# Side-chain substitutions in a nanobody against a helix-turn-helix protein

The target was a helix-turn-helix domain protein from Chrysiogenaceae.

Target sequence: MSSKKSPIHPLYQYRVFRDLTQEHIAKSIGVSRAHISGIERGTHVPSKKLAQAIEQATIGVVKAEDILLFHDHYSEENSKPK

Starting nanobody, numbered sequentially: QVQLVESGGGLVQAGGSLRLSCAASGLTSSSYVLGWFRQAPGKEREFVAAINKRGRTLYADSVKGRFTISRDNSKNTQYLQMNSLKPEDTAVYYCAASRISPNSPRLNDDYWGQGTQVTVSS

Predicted structure:
Amino acid sequence: MSSKKSPIHPLYQYRVFRDLTQEHIAKSIGVSRAHISGIERGTHVPSKKLAQAIEQATIGVVKAEDILLFHDHYSEENSKPK
Amino acid sequence: QVQLVESGGGLVQAGGSLRLSCAASGLTSSSYVLGWFRQAPGKEREFVAAINKRGRTLYADSVKGRFTISRDNSKNTQYLQMNSLKPEDTAVYYCAASRISPNSPRLNDDYWGQGTQVTVSS
Repeated sequence: MSSKKSPIHPLYQYRVFRDLTQEHIAKSIGVSRAHISGIERGTHVPSKKLAQAIEQATIGVVKAEDILLFHDHYSEENSKPK
Repeated sequence: QVQLVESGGGLVQAGGSLRLSCAASGLTSSSYVLGWFRQAPGKEREFVAAINKRGRTLYADSVKGRFTISRDNSKNTQYLQMNSLKPEDTAVYYCAASRISPNSPRLNDDYWGQGTQVTVSS
């Protein structure tokens, strides 16, 4: 991860690594493409159940724990004093 | 039909090294993402490493800096070089191949080997 850039969402990293589209992920999990986009950008916090579905769909390469940690860190960064 | 056969497992002392090999048959191109997973007794199977068709790699945090995945497309073989082994690395290691399923709701088609035992003694 770049030292001067925002963290990269683990699902985005996996998706690019696999040459998958957001639509492929969305169909596999049963959500909209826009929902996947929001998760990857950090603007939509997934439920535990959804994070676990992502873990299952990626056969454990993307861990639900890492997804939830990303969103915790993203929320902290965007709630810091301005 | 894709078949994957692992080799190179065995018993090694902590701090030692092993190189696992996975020979594939039925792979007709370099379009597969190749990877390794492992399963220790009483635990769920976990991701270890993967290498895509362009040679880019992805590693689990627990093995970064110690394990290296590579592929030799001319031999339809992938390798996992495991250095600085720890007792926690003891597991059955499974070779995997995966490709995108263009007309399926599945993310990919996955193929698995039979597994090779790696045991790291303290």

All structures and outcomes here were computed, with each effect judged from a predicted interface rather than measured.

## CDR2 and its neighbouring loops

The first mutant changed lysine 53 to arginine, arginine 54 to asparagine, threonine 57 to valine and leucine 58 to histidine. Lys53 and Arg54 had formed salt bridges with target Asp19, Leu58 had rested on target Phe17, and Thr57 had grazed that ring. The mutant ranked far below the baseline, the starting design, and could not be reliably placed. Losing a positive charge and a hydrophobic contact may both have mattered.

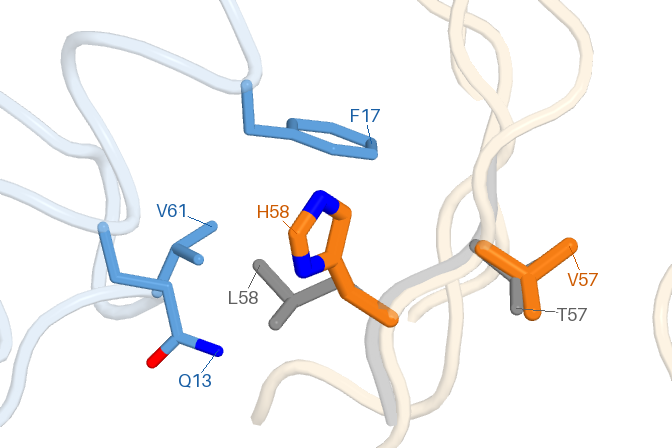
Leucine 58 to histidine and threonine 57 to valine, overlaid near target Gln13, Phe17 and Val61, with old side chains gray, new ones orange and target residues blue. In every panel, a dashed line is a polar contact in that particular model; a bond that most other predictions lack is treated as absent in the text.

Next came leucine 58 to alanine, beside target Phe17, and leucine 107 to phenylalanine. Leu107, in CDR3, had nestled among the target's helical residues His24, Ile25, Ser28, Ala57 and Thr58. The calculation strongly disfavored the pair and gave no dependable pose. Alanine would cover less of Phe17, while a rigid ring might fit poorly between the helices.

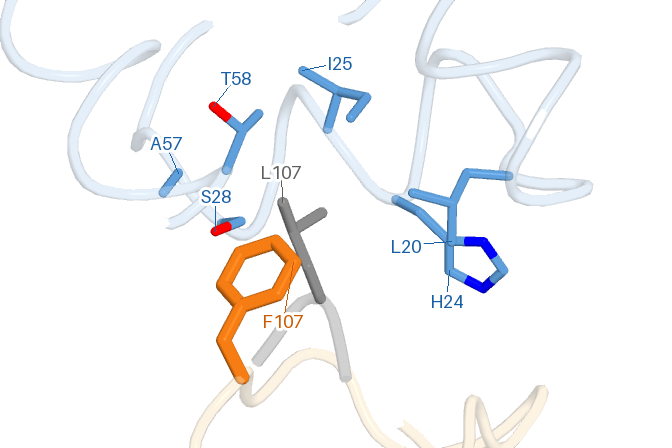
Leucine 107 to phenylalanine, overlaid near target His24, Ile25, Ser28 and Ala57.

Another mutant combined valine 33 to tryptophan, alanine 50 to tyrosine, leucine 58 to tryptophan and aspartate 110 to leucine. The first three had contacted target Phe17, with CDR1's Val33 also reaching Arg18, while Asp110 had skimmed target Ile59. It ranked much lower, its placement uncertain. Three large rings probably overcrowded the space around Phe17.

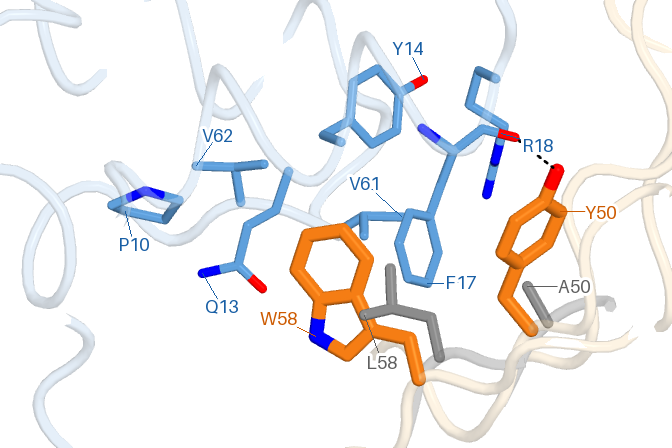
Leucine 58 to tryptophan and alanine 50 to tyrosine near target Tyr14, Phe17 and Val61.

Asparagine 52 to tyrosine was tested with serine 98 to alanine, leucine 107 to glutamine and aspartate 110 to serine. Asn52 had hydrogen-bonded to the backbone of target Phe17, and Ser98 to target Arg18; Leu107 and Asp110 lay as before. This set was heavily disfavored and yielded no trustworthy complex. It removed both hydrogen-bonding side chains and put a polar amide in a largely hydrophobic site, any of which could have contributed.

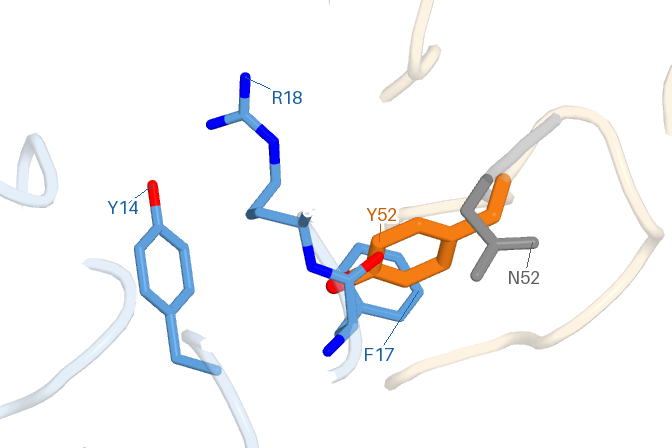
Asparagine 52 to tyrosine, overlaid near target Tyr14, Phe17 and Arg18.

Alanine 50 to valine and arginine 56 to tyrosine altered a residue lying against target Phe17 and another at its fringe. The mutant ranked lower. Both new residues kept similar contacts, while Leu58 gained target Gln13 and Leu107 lost target Ile25. The added bulk may have nudged the nanobody, though the contacts offered no clear explanation.

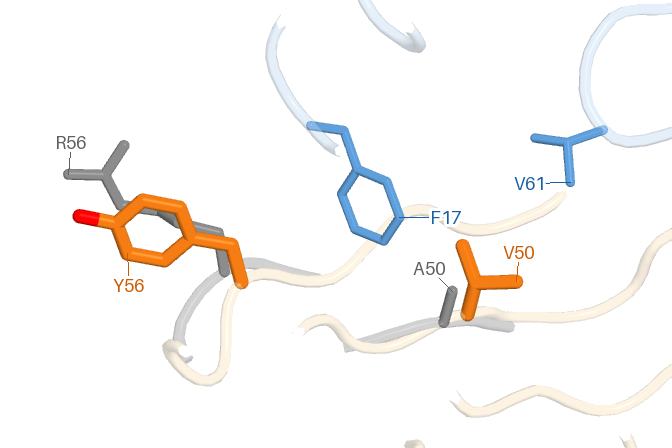
Alanine 50 to valine and arginine 56 to tyrosine near target Phe17 and Val61.

Arginine 56 to tyrosine was then paired with isoleucine 51 to glycine, both at the margin of target Phe17. The ranking fell steeply, and no reliable pose emerged. Isoleucine here usually faces the nanobody core, so glycine may have loosened the support for CDR2.

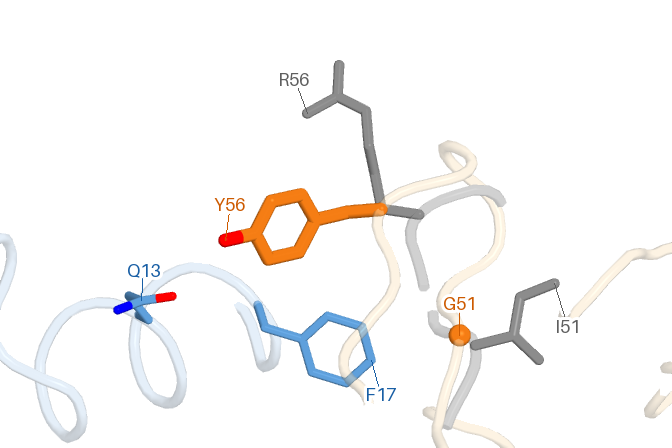
Arginine 56 to tyrosine and isoleucine 51 to glycine near target Gln13 and Phe17.

## The surface around target Arg18

The next substitutions were valine 33 to aspartate, threonine 57 to serine and asparagine 108 to tryptophan. Val33 had lain against target Phe17 and Arg18, Thr57 had brushed Phe17, and Asn108 had just reached target Tyr14 and Arg18. The calculation favored this mutant, which became the baseline. Asp33 formed a salt bridge with Arg18, Trp108 covered target Tyr14, Arg18 and Ile59, and Ser57 stayed peripheral. Charge pairing and added packing were both plausible causes.

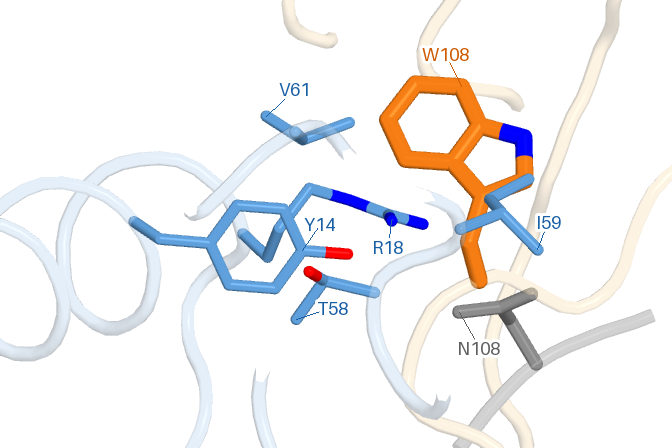
Asparagine 108 to tryptophan near target Tyr14, Arg18 and Ile59.

A further mutant carried isoleucine 51 to leucine, asparagine 52 to methionine, isoleucine 100 to glutamate and leucine 107 to valine. Ile51 had skirted target Phe17, Asn52 had bonded to its backbone, and Ile100 had touched target Arg18 and Leu20. Leu107 had sat between the helices, making backbone hydrogen bonds to target Tyr14, Arg18 and Ala57. The mutant ranked far lower and lacked a credible pose. Methionine could not replace the amide's hydrogen bond, and glutamate and the shorter valine probably packed less well.

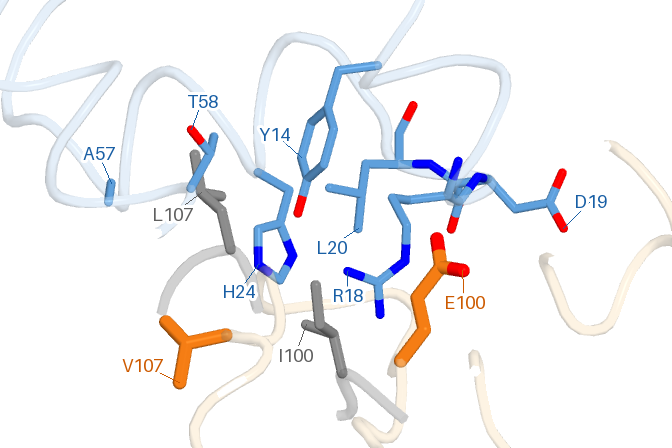
Leucine 107 to valine and isoleucine 100 to glutamate, overlaid near target Arg18, Leu20 and Ala57.

Arginine 54 to lysine, at the salt bridge with target Asp19, accompanied serine 57 to threonine, at the edge of target Phe17, and arginine 106 to leucine, which had only grazed target His24 and Ser28. The combination was disfavored. Lys54 kept the bridge and Leu106 packed against target Ile25, Ser28 and Ala57, but the backbones of binder Ser104, Pro105 and Leu107 lost hydrogen bonds. Rearranging the loop may have cost more than the packing returned.

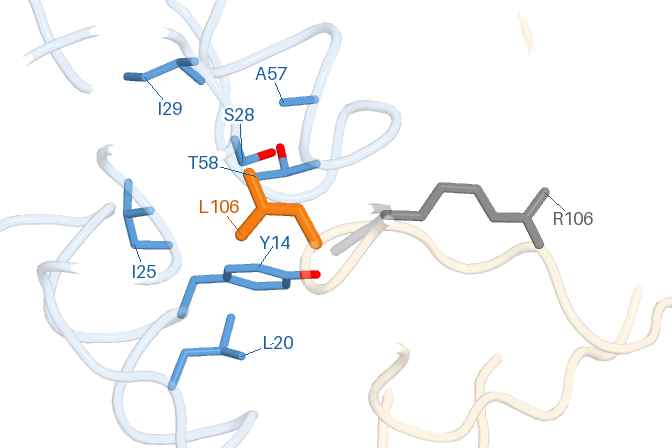
Arginine 106 to leucine near target Ile25, Ser28 and Ala57.

Asparagine 52 to aspartate, serine 57 to alanine and leucine 107 to lysine followed. The first two had bonded to and brushed target Phe17, respectively, while Leu107 had occupied the site between the helices. This mutant fell far below the baseline, with no well-defined placement. Aspartate cannot normally donate a hydrogen bond to a backbone carbonyl, and lysine would bring charge into a nonpolar site.

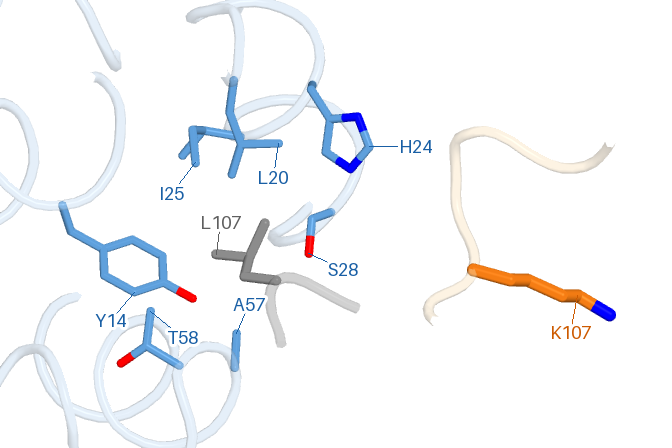
Leucine 107 to lysine, overlaid near target Tyr14, Ile25 and Ala57.

Tryptophan 108 to asparagine reversed an earlier substitution, alongside aspartate 110 to threonine. Trp108 had covered target Tyr14, Arg18 and Ile59, whereas Asp110 had made no persistent contact. The mutant ranked higher and became the baseline, retaining Asp33 and Ser57. Asn108 hydrogen-bonded to Arg18 and the backbone of target Ala57, and Thr110 lightly touched Ile59. The large ring was therefore dispensable, although the new hydrogen bonds could not be credited separately from the removal of a charge.

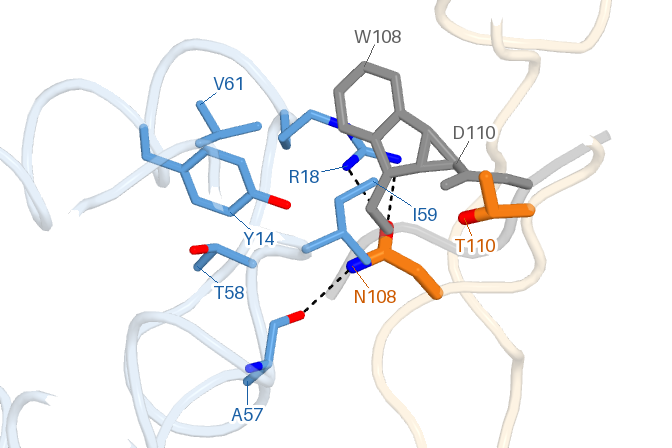
Tryptophan 108 to asparagine and aspartate 110 to threonine near target Arg18, Ala57 and Ile59.

## CDR3 and the target helices

Aspartate 33 to leucine and serine 98 to glutamate changed, respectively, a salt-bridge partner and a marginal neighbour of target Arg18. With them came isoleucine 100 to valine, at target Leu20, and leucine 107 to phenylalanine, between the helices. The calculation strongly disfavored the set. Glu98 took over the salt bridge and Phe107 touched the same residues as leucine, while Asn108 lost its bond to Arg18. These contacts did not readily explain so large a fall.

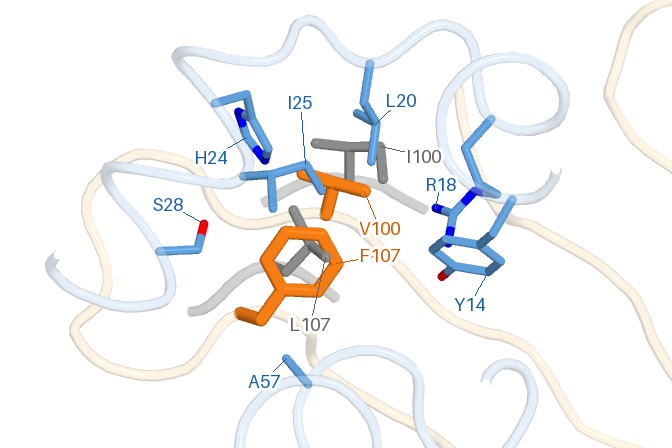
Leucine 107 to phenylalanine and isoleucine 100 to valine near target Leu20, His24 and Ile25.

Another mutant brought together aspartate 33 to tryptophan, serine 57 to glycine, leucine 58 to arginine and leucine 107 to arginine. Asp33 had paired with target Arg18, Ser57 had bordered target Phe17, Leu58 had rested on Phe17 and target Gln13, and Leu107 had lain between the helices. It ranked much lower and could not be positioned with confidence. Losing the salt bridge while charging two hydrophobic contacts was a likely cause.

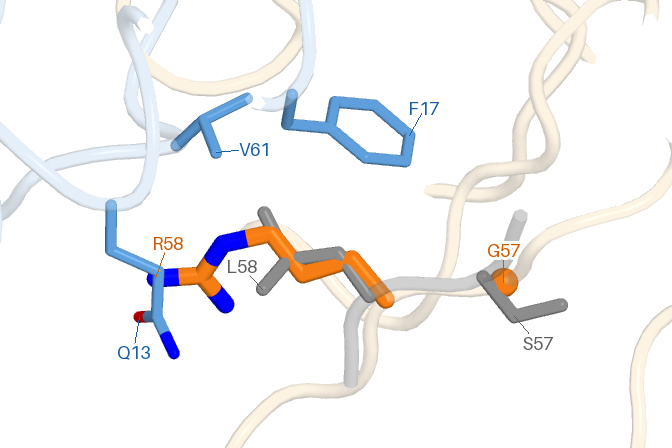
Leucine 58 to arginine and serine 57 to glycine, overlaid near target Gln13, Phe17 and Val61.

CDR3 then received isoleucine 100 to proline, serine 101 to arginine, proline 105 to leucine and arginine 106 to phenylalanine. Ile100 had contacted target Leu20 and Pro105 had skimmed target Ser28; the others had no lasting contacts. This mutant was favored and became the baseline.

The pose shifted. Leu105 settled among target Tyr14, Ile25, Ala57 and Thr58, its backbone bonding to Arg18 and Ser28, and Phe106 lay against Ser28 and Ala57. Pro100 only grazed Arg18, to which the Arg101 backbone now bonded. Binder Arg56 engaged target Val16 and Asp19, while Asp33 lost its salt bridge. Leu105 had apparently inherited much of Leu107's role, perhaps because replacing proline freed the backbone, but no substitution was tested alone.

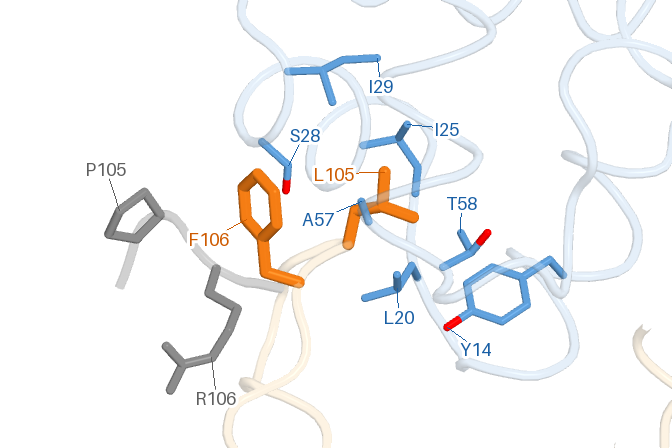
Proline 105 to leucine and arginine 106 to phenylalanine near target Tyr14, Ile25, Ser28 and Ala57.

Arginine 56 to serine, leucine 105 to tyrosine and phenylalanine 106 to leucine altered those new contacts with target Val16, Asp19 and the helices. The mutant ranked lower. In a shifted pose, Tyr105 lay on target Lys27, Leu106 scarcely reached Ser28, and Ser56 lost arginine's interactions, although Asp33 regained target Arg18. Tyrosine may have been too large for leucine's site, and serine too short to reach Asp19.

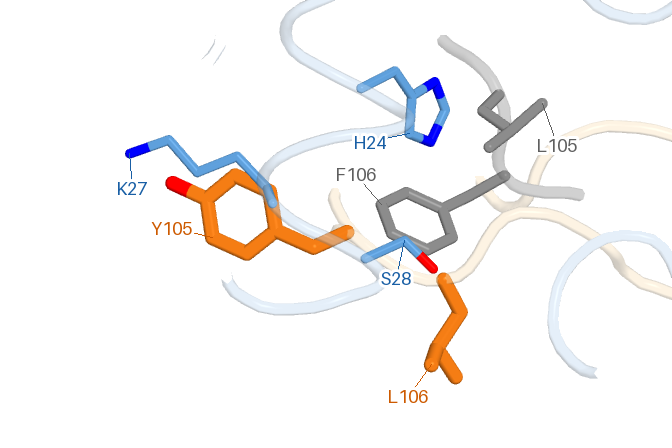
Leucine 105 to tyrosine and phenylalanine 106 to leucine near target His24, Lys27 and Ser28.

Isoleucine 51 to leucine, at the fringe of target Phe17, was combined with arginine 101 to tryptophan, whose backbone had bonded to target Arg18. The pair was strongly disfavored. Leu51 remained marginal, while Trp101 lay on target Leu20 and His24. The pose moved, and Arg56 lost target Val16 and Asp19 despite new salt bridges from binder Asp33 and Lys53. The ring may have drawn the loop out of position, though an internal effect of Leu51 remained possible.

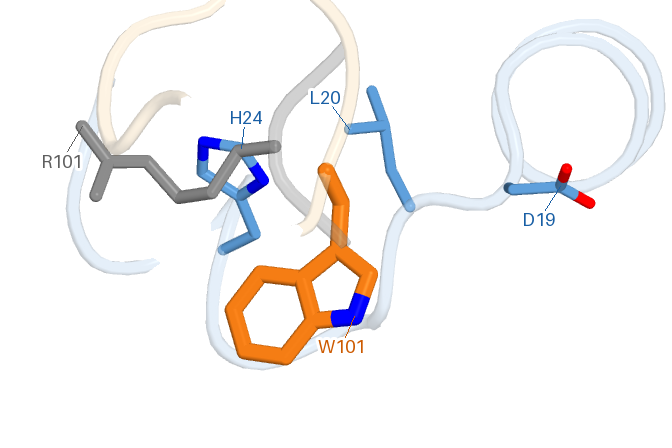
Arginine 101 to tryptophan near target Asp19, Leu20 and His24.

## The interface as a whole

The best design carried Asp33, Ser57, Pro100, Arg101, Leu105, Phe106 and Thr110. It ranked far above the start, with a confidently predicted interface.

Final sequence: QVQLVESGGGLVQAGGSLRLSCAASGLTSSSYDLGWFRQAPGKEREFVAAINKRGRSLYADSVKGRFTISRDNSKNTQYLQMNSLKPEDTAVYYCAASRPRPNSLFLNDTYWGQGTQVTVSS

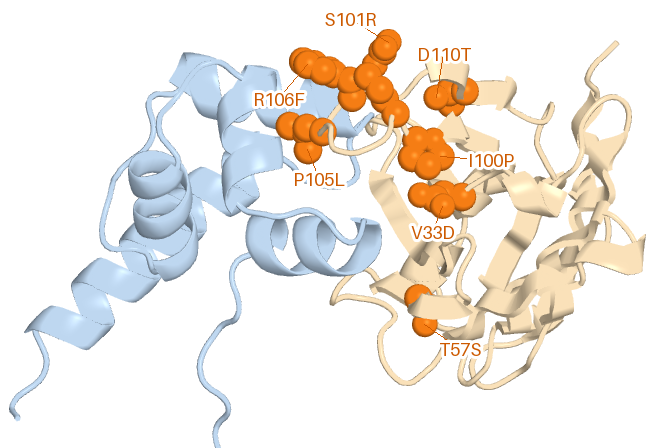
The final complex, with the target pale blue, the binder pale orange and side chains that differ from the start shown as orange spheres.

The predictions favored a leucine in the site lined by target Tyr14, Ile25, Ala57 and Thr58, ultimately supplied by binder position 105, with Phe106 alongside and CDR3 backbone hydrogen bonds to target Arg18 and Ser28. Around target Phe17, they favored a small residue at binder position 50, a hydrogen-bonding amide at 52 and leucine at 58. Binder Arg54 and Arg56 complemented target Asp19, while framework Phe37 and Phe47, with Leu107, covered the hydrophobic patch at target Ile59 and Val61.

The calculation disfavored mutants that crowded Phe17 with rings, removed Asn52, or put polar, charged or differently sized residues in the leucine's site. Because substitutions always came in groups, these preferences remain inferences about predicted binding.